The target is the type IV pilin PilA, from Enterobacteriaceae.

Target sequence: MGIIAILSAIGIPAYENYLRKAALTDLLQTFVPYRTAIELCALDHGGLTPCDGGSNGIPSPTTTRYLSAMSVAKGVVTLTGQESLNGLGVTLTPTWDNAEGVTGWQRVCTITGNSALQQACEDVFRVK

Starting binder: SDKKEKVLRILRKMEKKAKKKRKKKPDNKIIRKILQIIKILMREVKSPKPDKKLIRKIIKKLIKPLKKYLKKDKDDKVIKKLLKMAEEILKIV

Backbone model:
């Protein structure tokens, strides 16, 4: 394999990964206000059961350039990607503690047959 | 920014005071709620693009349990100071 082939093999995947991470960052920013609203809802109600999209101070589901659908049900956020994120699902599940409230968020990135997008999603959505 | 750093300094002091209060009254639900709201507020202020409307809403949600606590114990110096600090942040934001 020549030097030109190596440079081409590196440059094109790196650019595509950059575009994916930019789109994923936009998706993460869309999630952020829902995270806060859900955490406050859970504190107000002593649990996540009433914490649905469009109620209890939680915004209604929205769409963006990269987000075709989302839902909030009992504090669980589901995001469906589109365009450069086509085929991606992200599930964000709050961890509830009776003494401390929502203590964290678990993320699951789901896509079939696209390991680069899977890796990019896991890199961007490193929620602690 | 200068405003962001000033707000974070106040919030770090508030968190420290609330943690001490929780240690003294670990089963008090109002104190737990106050500490959790302070933590959420700190995270939103640290955000790359802080949402001023959301930050003001969180501060108002913090003030409510502080006042509720003071209705039961009007001479609590720690909670009085936390309330004054929350009102100071609201003026800055």

Every structure here is computed, and every change in binding reflects how a structure prediction model rates that variant's interface, with nothing measured.

What does E44R, a charge reversal in the binder's second helix, do to the starting design?

Result: E44R ranks lower. The glutamate only grazes target V32 and T36, while the arginine settles against T36. Elsewhere, the salt bridge between binder K33 and target D44 disappears, which may outweigh the closer fit. The starting design remains the current lead.

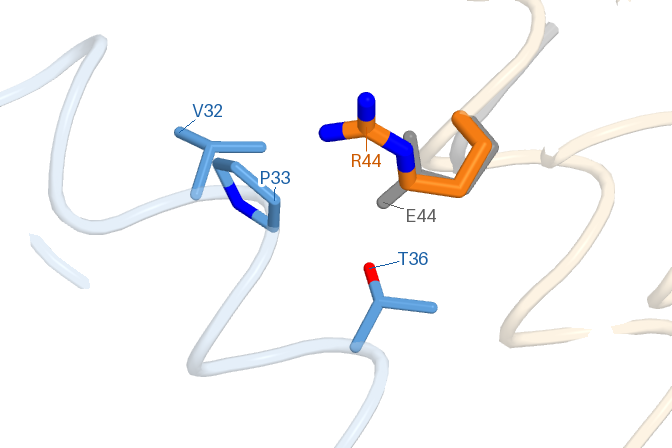
E44R near target V32, P33 and T36, with the old side chain in gray, the new one in orange and target residues in blue. Only one of the repeated predictions is pictured each time, with dashes for its possible hydrogen bonds; only those that persist from model to model count as bonds in the text.

What happens when I40V trims a carbon from another side chain on that helix?

Result: Predicted affinity decreases, so the swap is dropped. Valine rests against target L40 as isoleucine does, and binder I58 now reaches L40 too. However, binder K33 again loses its salt bridge to target D44, a possible source of the decline.

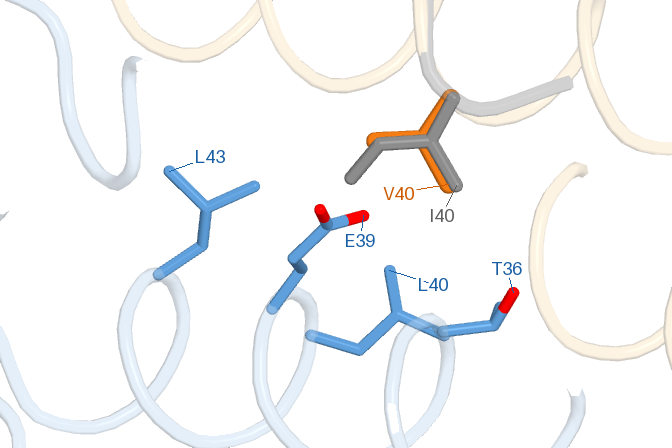
I40V with target T36, E39, L40 and L43.

How does an aromatic ring fare in the second helix, with R43Y?

Result: The variant ranks about level with the current lead, which stays. Binder R43 forms a salt bridge with target E39 while lying against the like-charged target R35. Tyrosine gives up both the attraction and the repulsion and leans on target V32 and R35, so the effects may cancel. Other contacts shift too, including loss of the bridge from binder K33 to target D44, so losing that bridge does not always lower the ranking.

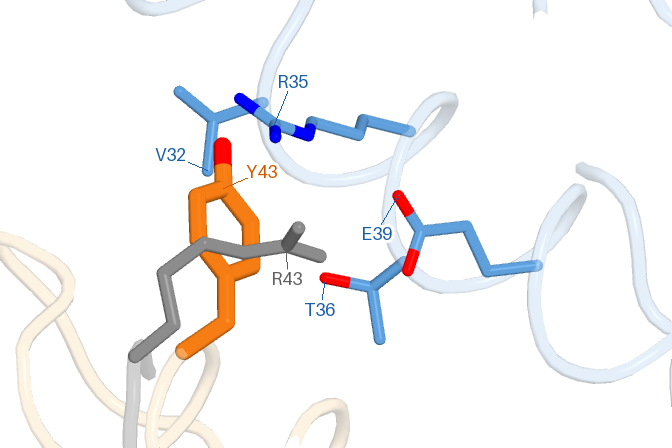
R43Y with target V32, R35, T36 and E39.

What about a hydrophobic side chain at binder position 44, with E44L?

Result: E44L scores below the current lead, and glutamate stays. Leucine makes the same glancing contact with target V32 and T36, so the contacts do not explain the drop.

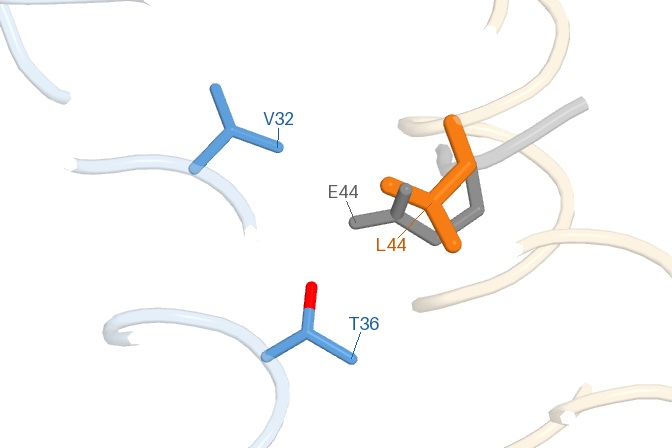
E44L beside target V32 and T36.

What comes of Q36A, which cuts a second-helix side chain down to a methyl group?

Result: The design is predicted to bind more tightly and becomes the current lead. Glutamine touches target L43 and E100 and hydrogen bonds to the E100 backbone. Alanine keeps only the L43 contact, and binder I40 also comes away from target L40. A small residue may let the helix sit more comfortably here, and alanine favors helical structure without having a flexible side chain to immobilize.

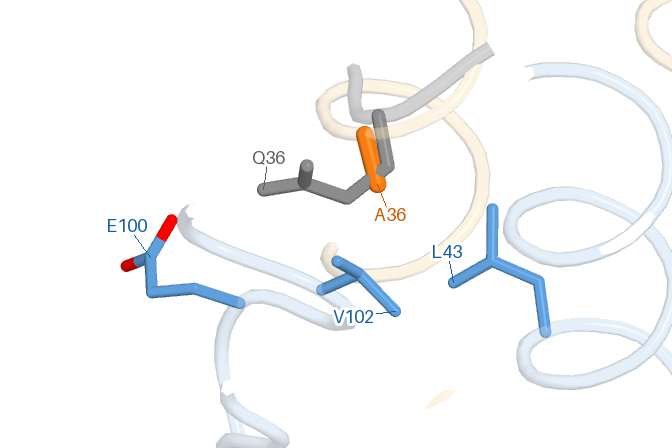
Q36A with target L43, E100 and V102.

Where does A36N, a shorter amide than the original glutamine, land?

Result: It ranks far lower, and alanine stays. Asparagine keeps the contact with target L43 and restores the hydrogen bond to the target E100 backbone, but binder K33 loses its own contact with L43. Both amides make this bond and both trail alanine, suggesting that compactness and helix preference matter more here.

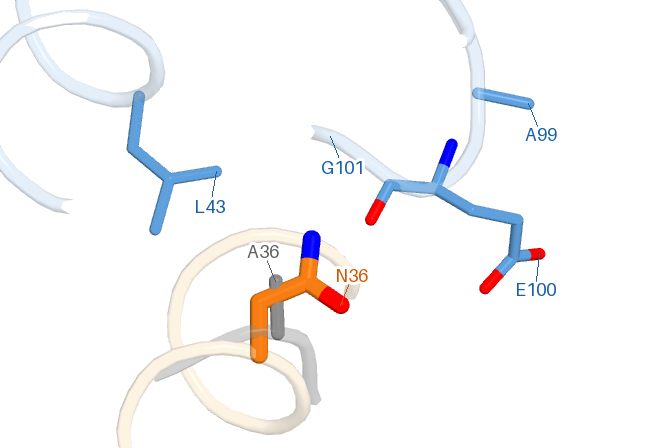
A36N with target L43, A99, E100 and G101.

How does the binder respond to R43L, an aliphatic side chain in place of a charged one?

Result: Predicted affinity falls sharply, and the swap is discarded. In the current lead, arginine lies along target R35, hydrogen bonds to T36 and pairs with E39. Leucine merely brushes all three. Binder K33 also lets go of target L43 and D44, and binder I58 leaves T36. A regained contact between binder I40 and target L40 apparently cannot compensate.

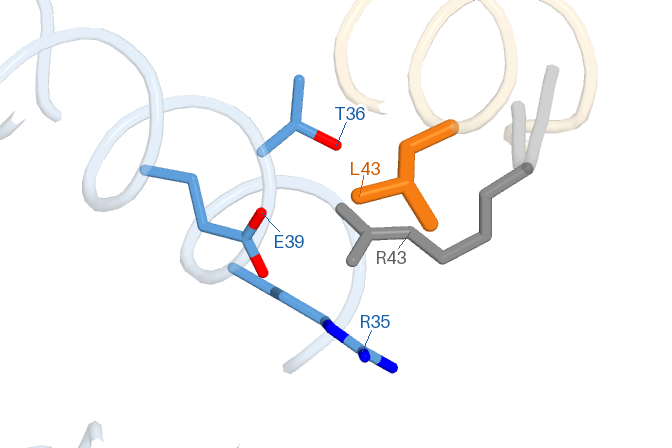
R43L with target R35, T36 and E39.

And what of R43W, which puts the largest ring system at the same position?

Result: R43W scores far below the current lead and is set aside. Tryptophan stays against target R35 but has no salt bridge to E39. Binder I37 and I40 pick up target L43 and L40, respectively, while binder I58 loses target T36. Tryptophan also lacks the contact with target V32 that may have compensated in tyrosine's case, though tyrosine was tested on an earlier design.

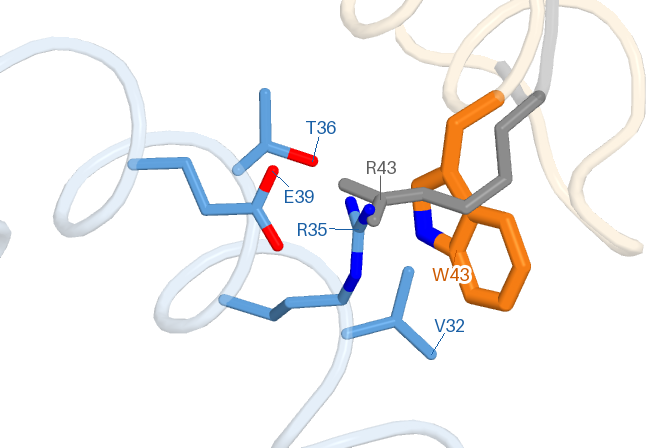
R43W with target V32, R35, T36 and E39.

Over on the binder's third helix, what does K61F do?

Result: Predicted affinity increases, and K61F joins Q36A in the current lead. Lysine touches target L40 and forms a salt bridge with target D44. Phenylalanine gives up the charge pairing and lies against both residues, while binder L54 gains a contact with target P33. The ring probably covers the hydrophobic L40 better than a flexible lysine can, and D44 still has binder K33 as a partner.

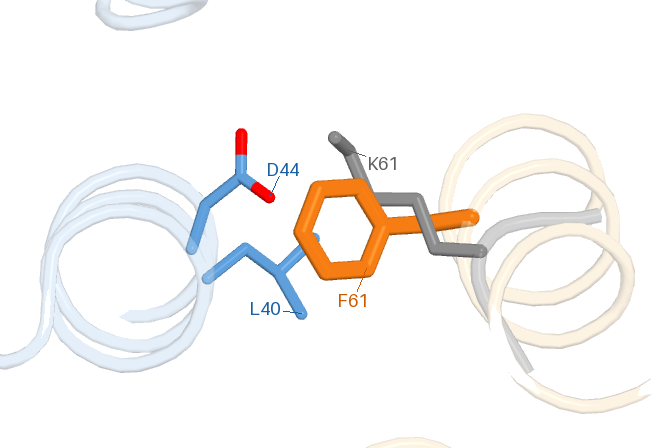
K61F beside target L40 and D44.

What follows when R43N makes binder position 43 small and polar?

Result: The variant is predicted to bind much more weakly, so arginine stays. Asparagine makes no consistent contact with the target, probably because it is too short to reach R35 and E39 as arginine does. Binder I40 now touches target E39, but binder L54 loses target P33, and binder K57 loses a hydrogen bond to the backbone of target G57.

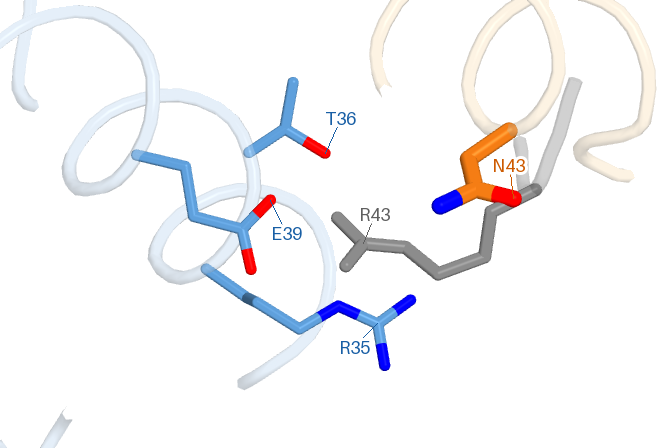
R43N with target R35, T36 and E39.

Does removing a negative charge from a binder loop, with D75N, matter?

Result: The ranking is essentially unchanged, and the swap is not kept. Neither aspartate nor asparagine has a lasting contact with the target, which fits a position outside the interface.

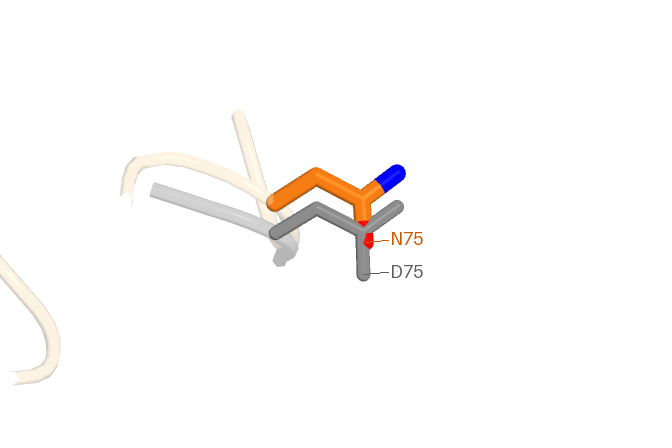
D75N, with no target residue close enough to be drawn.

In the binder's first helix, how does R22K, one positive residue for another, compare?

Result: It scores about the same as the current lead, which keeps R22. Lysine preserves the salt bridge to target E100, suggesting that the charge matters more than the group carrying it. Binder L54 loses its contact with target P33 at no evident cost.

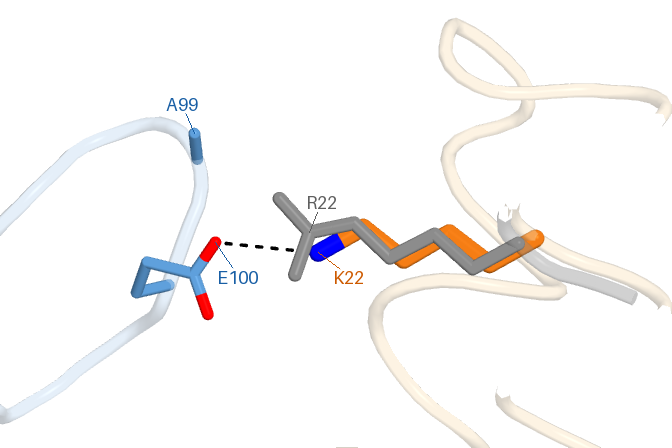
R22K beside target A99 and E100.

What about the opposite exchange in a binder loop, K49R?

Result: Predicted affinity holds steady, and the current lead is unchanged. Lysine has no regular partner on the target, and arginine only skims target Q29, apparently too lightly to count.

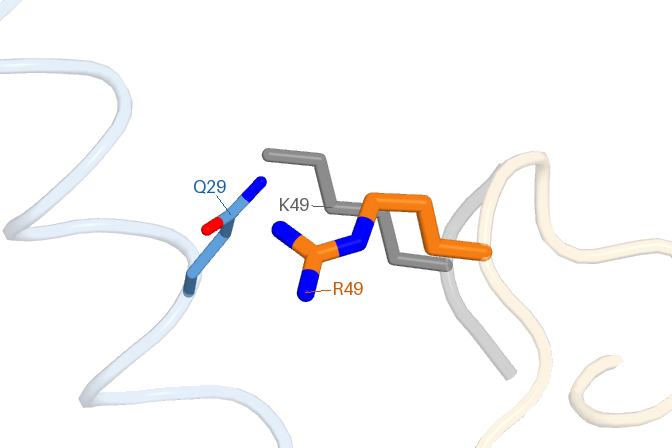
K49R near target Q29.

Back in the second helix, what happens when I37E introduces an acid?

Result: This step ranks far lower and is not carried forward. Glutamate lies against target L40 just as isoleucine does, but binder F61 loses its contact with target D44. A likely problem is the cost of pulling a charged group away from water to sit beside a leucine, on a target helix that already carries the acidic E39 and D44.

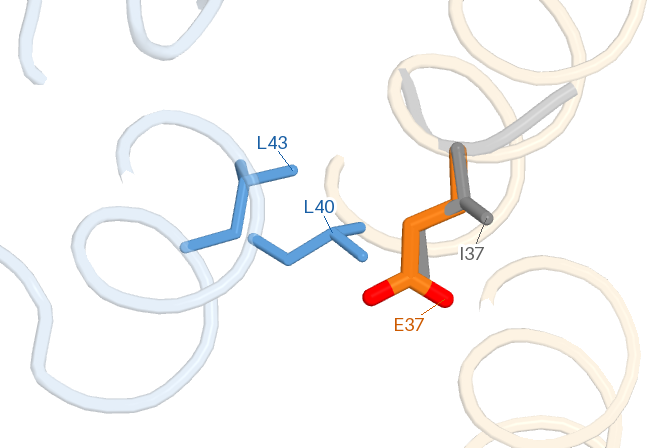
I37E with target L40 and L43.

How does the smaller, uncharged threonine of I37T do in the same place?

Result: I37T scores above the current lead and takes over, with Q36A and K61F retained. Threonine gives up isoleucine's contact with target L40 and only grazes target L43, while binder F61 extends its contacts to L43. Less bulk at binder position 37 may leave the ring room to settle across both leucines, without the charge that glutamate brings.

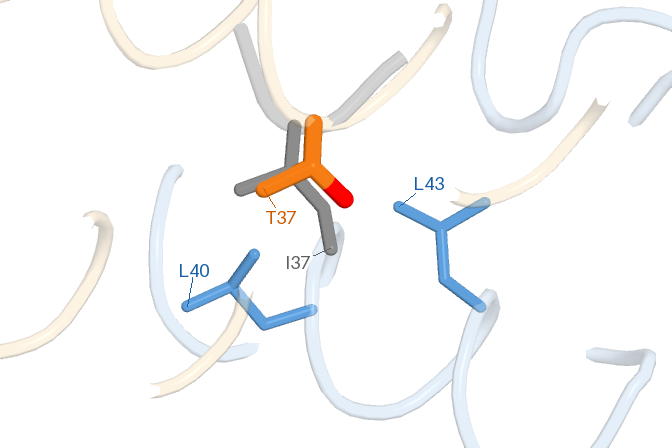
I37T with target L40 and L43.

What does R43Q, a longer neutral amide than asparagine, offer at binder position 43?

Result: Predicted affinity decreases steeply, and arginine is retained. Glutamine still lies against target R35, but a hydrogen bond to target E39 replaces the salt bridge. Binder I40 gains target E39 and L40, while binder K33 slips off target L43. A neutral hydrogen bond seems a poor substitute for the charge pair.

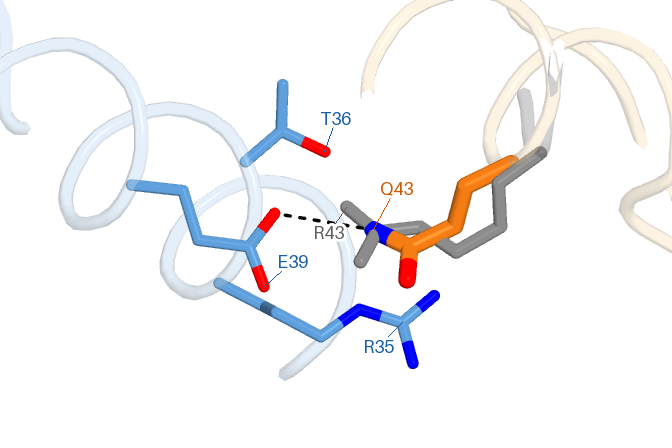
R43Q with target R35, T36 and E39.

What changes when L54N makes a third-helix contact polar?

Result: The two designs rank about equally, so leucine stays. Asparagine keeps leucine's contact with target T36 and adds a hydrogen bond to it. Threonine offers both a methyl and a hydroxyl group, which may be why either kind of neighbor suits it.

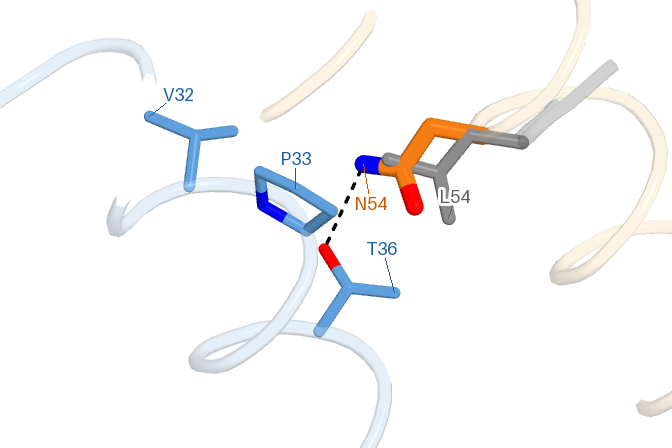
L54N with target V32, P33 and T36.

What is the effect of D76A, which replaces an acid in a binder loop with alanine?

Result: Predicted binding is much the same, and the swap is left out. The position has no persistent target contact before or after, so there is probably little for it to change.

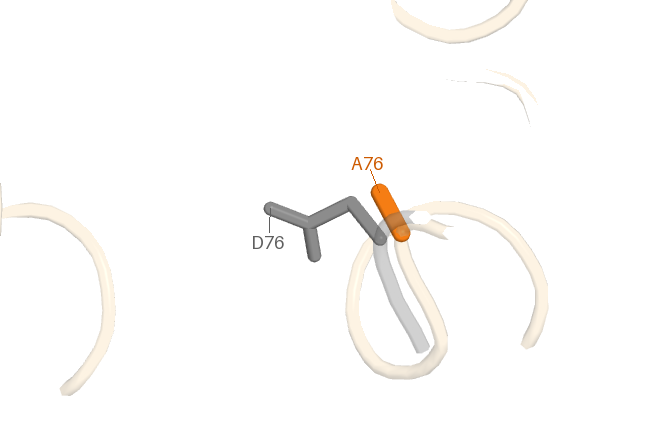
D76A, with no target residue near enough to show.

How does K33L, trading a charge for a hydrophobic side chain in the second helix, turn out?

Result: K33L is predicted to bind more weakly, and lysine stays. Lysine does two jobs, resting against target L43 and forming a salt bridge with target D44. Leucine manages only the first. With phenylalanine now at binder position 61, this leaves D44 without a salt bridge to the binder, a plausible reason for the loss.

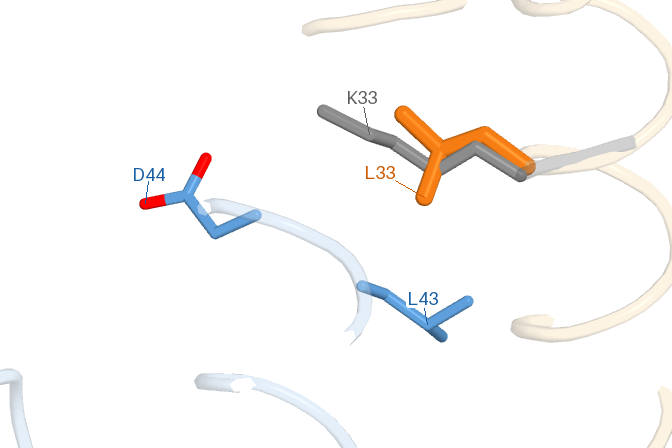
K33L beside target L43 and D44.

The best design overall carries Q36A, I37T and K61F, and it ranks far higher than the starting binder, with a confidently predicted interface.

Final binder: SDKKEKVLRILRKMEKKAKKKRKKKPDNKIIRKILATIKILMREVKSPKPDKKLIRKIIKFLIKPLKKYLKKDKDDKVIKKLLKMAEEILKIV

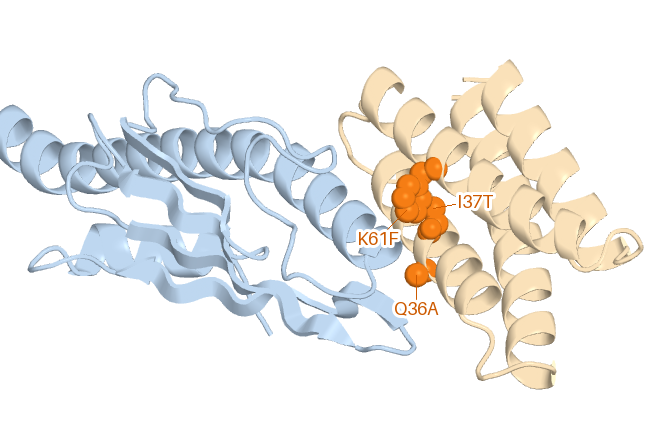
The whole final complex, with the target in pale blue, the binder in pale orange and the side chains that differ from the start as orange spheres.

Against PilA, the predictions favor a binder that covers the hydrophobic patch at target L40 and L43 and meets the surrounding acids with positive charges. On the patch, that means an aromatic F61 in the binder's third helix and small, uncharged A36 and T37 in its second. Around it, binder R43 pairs with target E39, binder K33 with target D44, and binder R22 and K39 with target E100. Lysine serves about as well as arginine at binder position 22. Binder L54 and I58 rest against target T36, with asparagine also tolerated at 54. Binder R32 touches target A99 and binder K57 bonds to the target G57 backbone, though no step tests either.

The predictions argue most consistently against replacing binder R43: leucine, tryptophan, asparagine and glutamine all rank far lower, and only tyrosine, tried on the starting design, holds level. They also disfavor an amide at binder position 36, an acid at 37, leucine at 33, valine at 40, and arginine or leucine in place of binder E44. Extra polar contacts are no guarantee of a higher ranking, since Q36A gives up a hydrogen bond and K61F a salt bridge. Over the target's two leucines, the predictions appear to favor side chains chosen for their size and shape.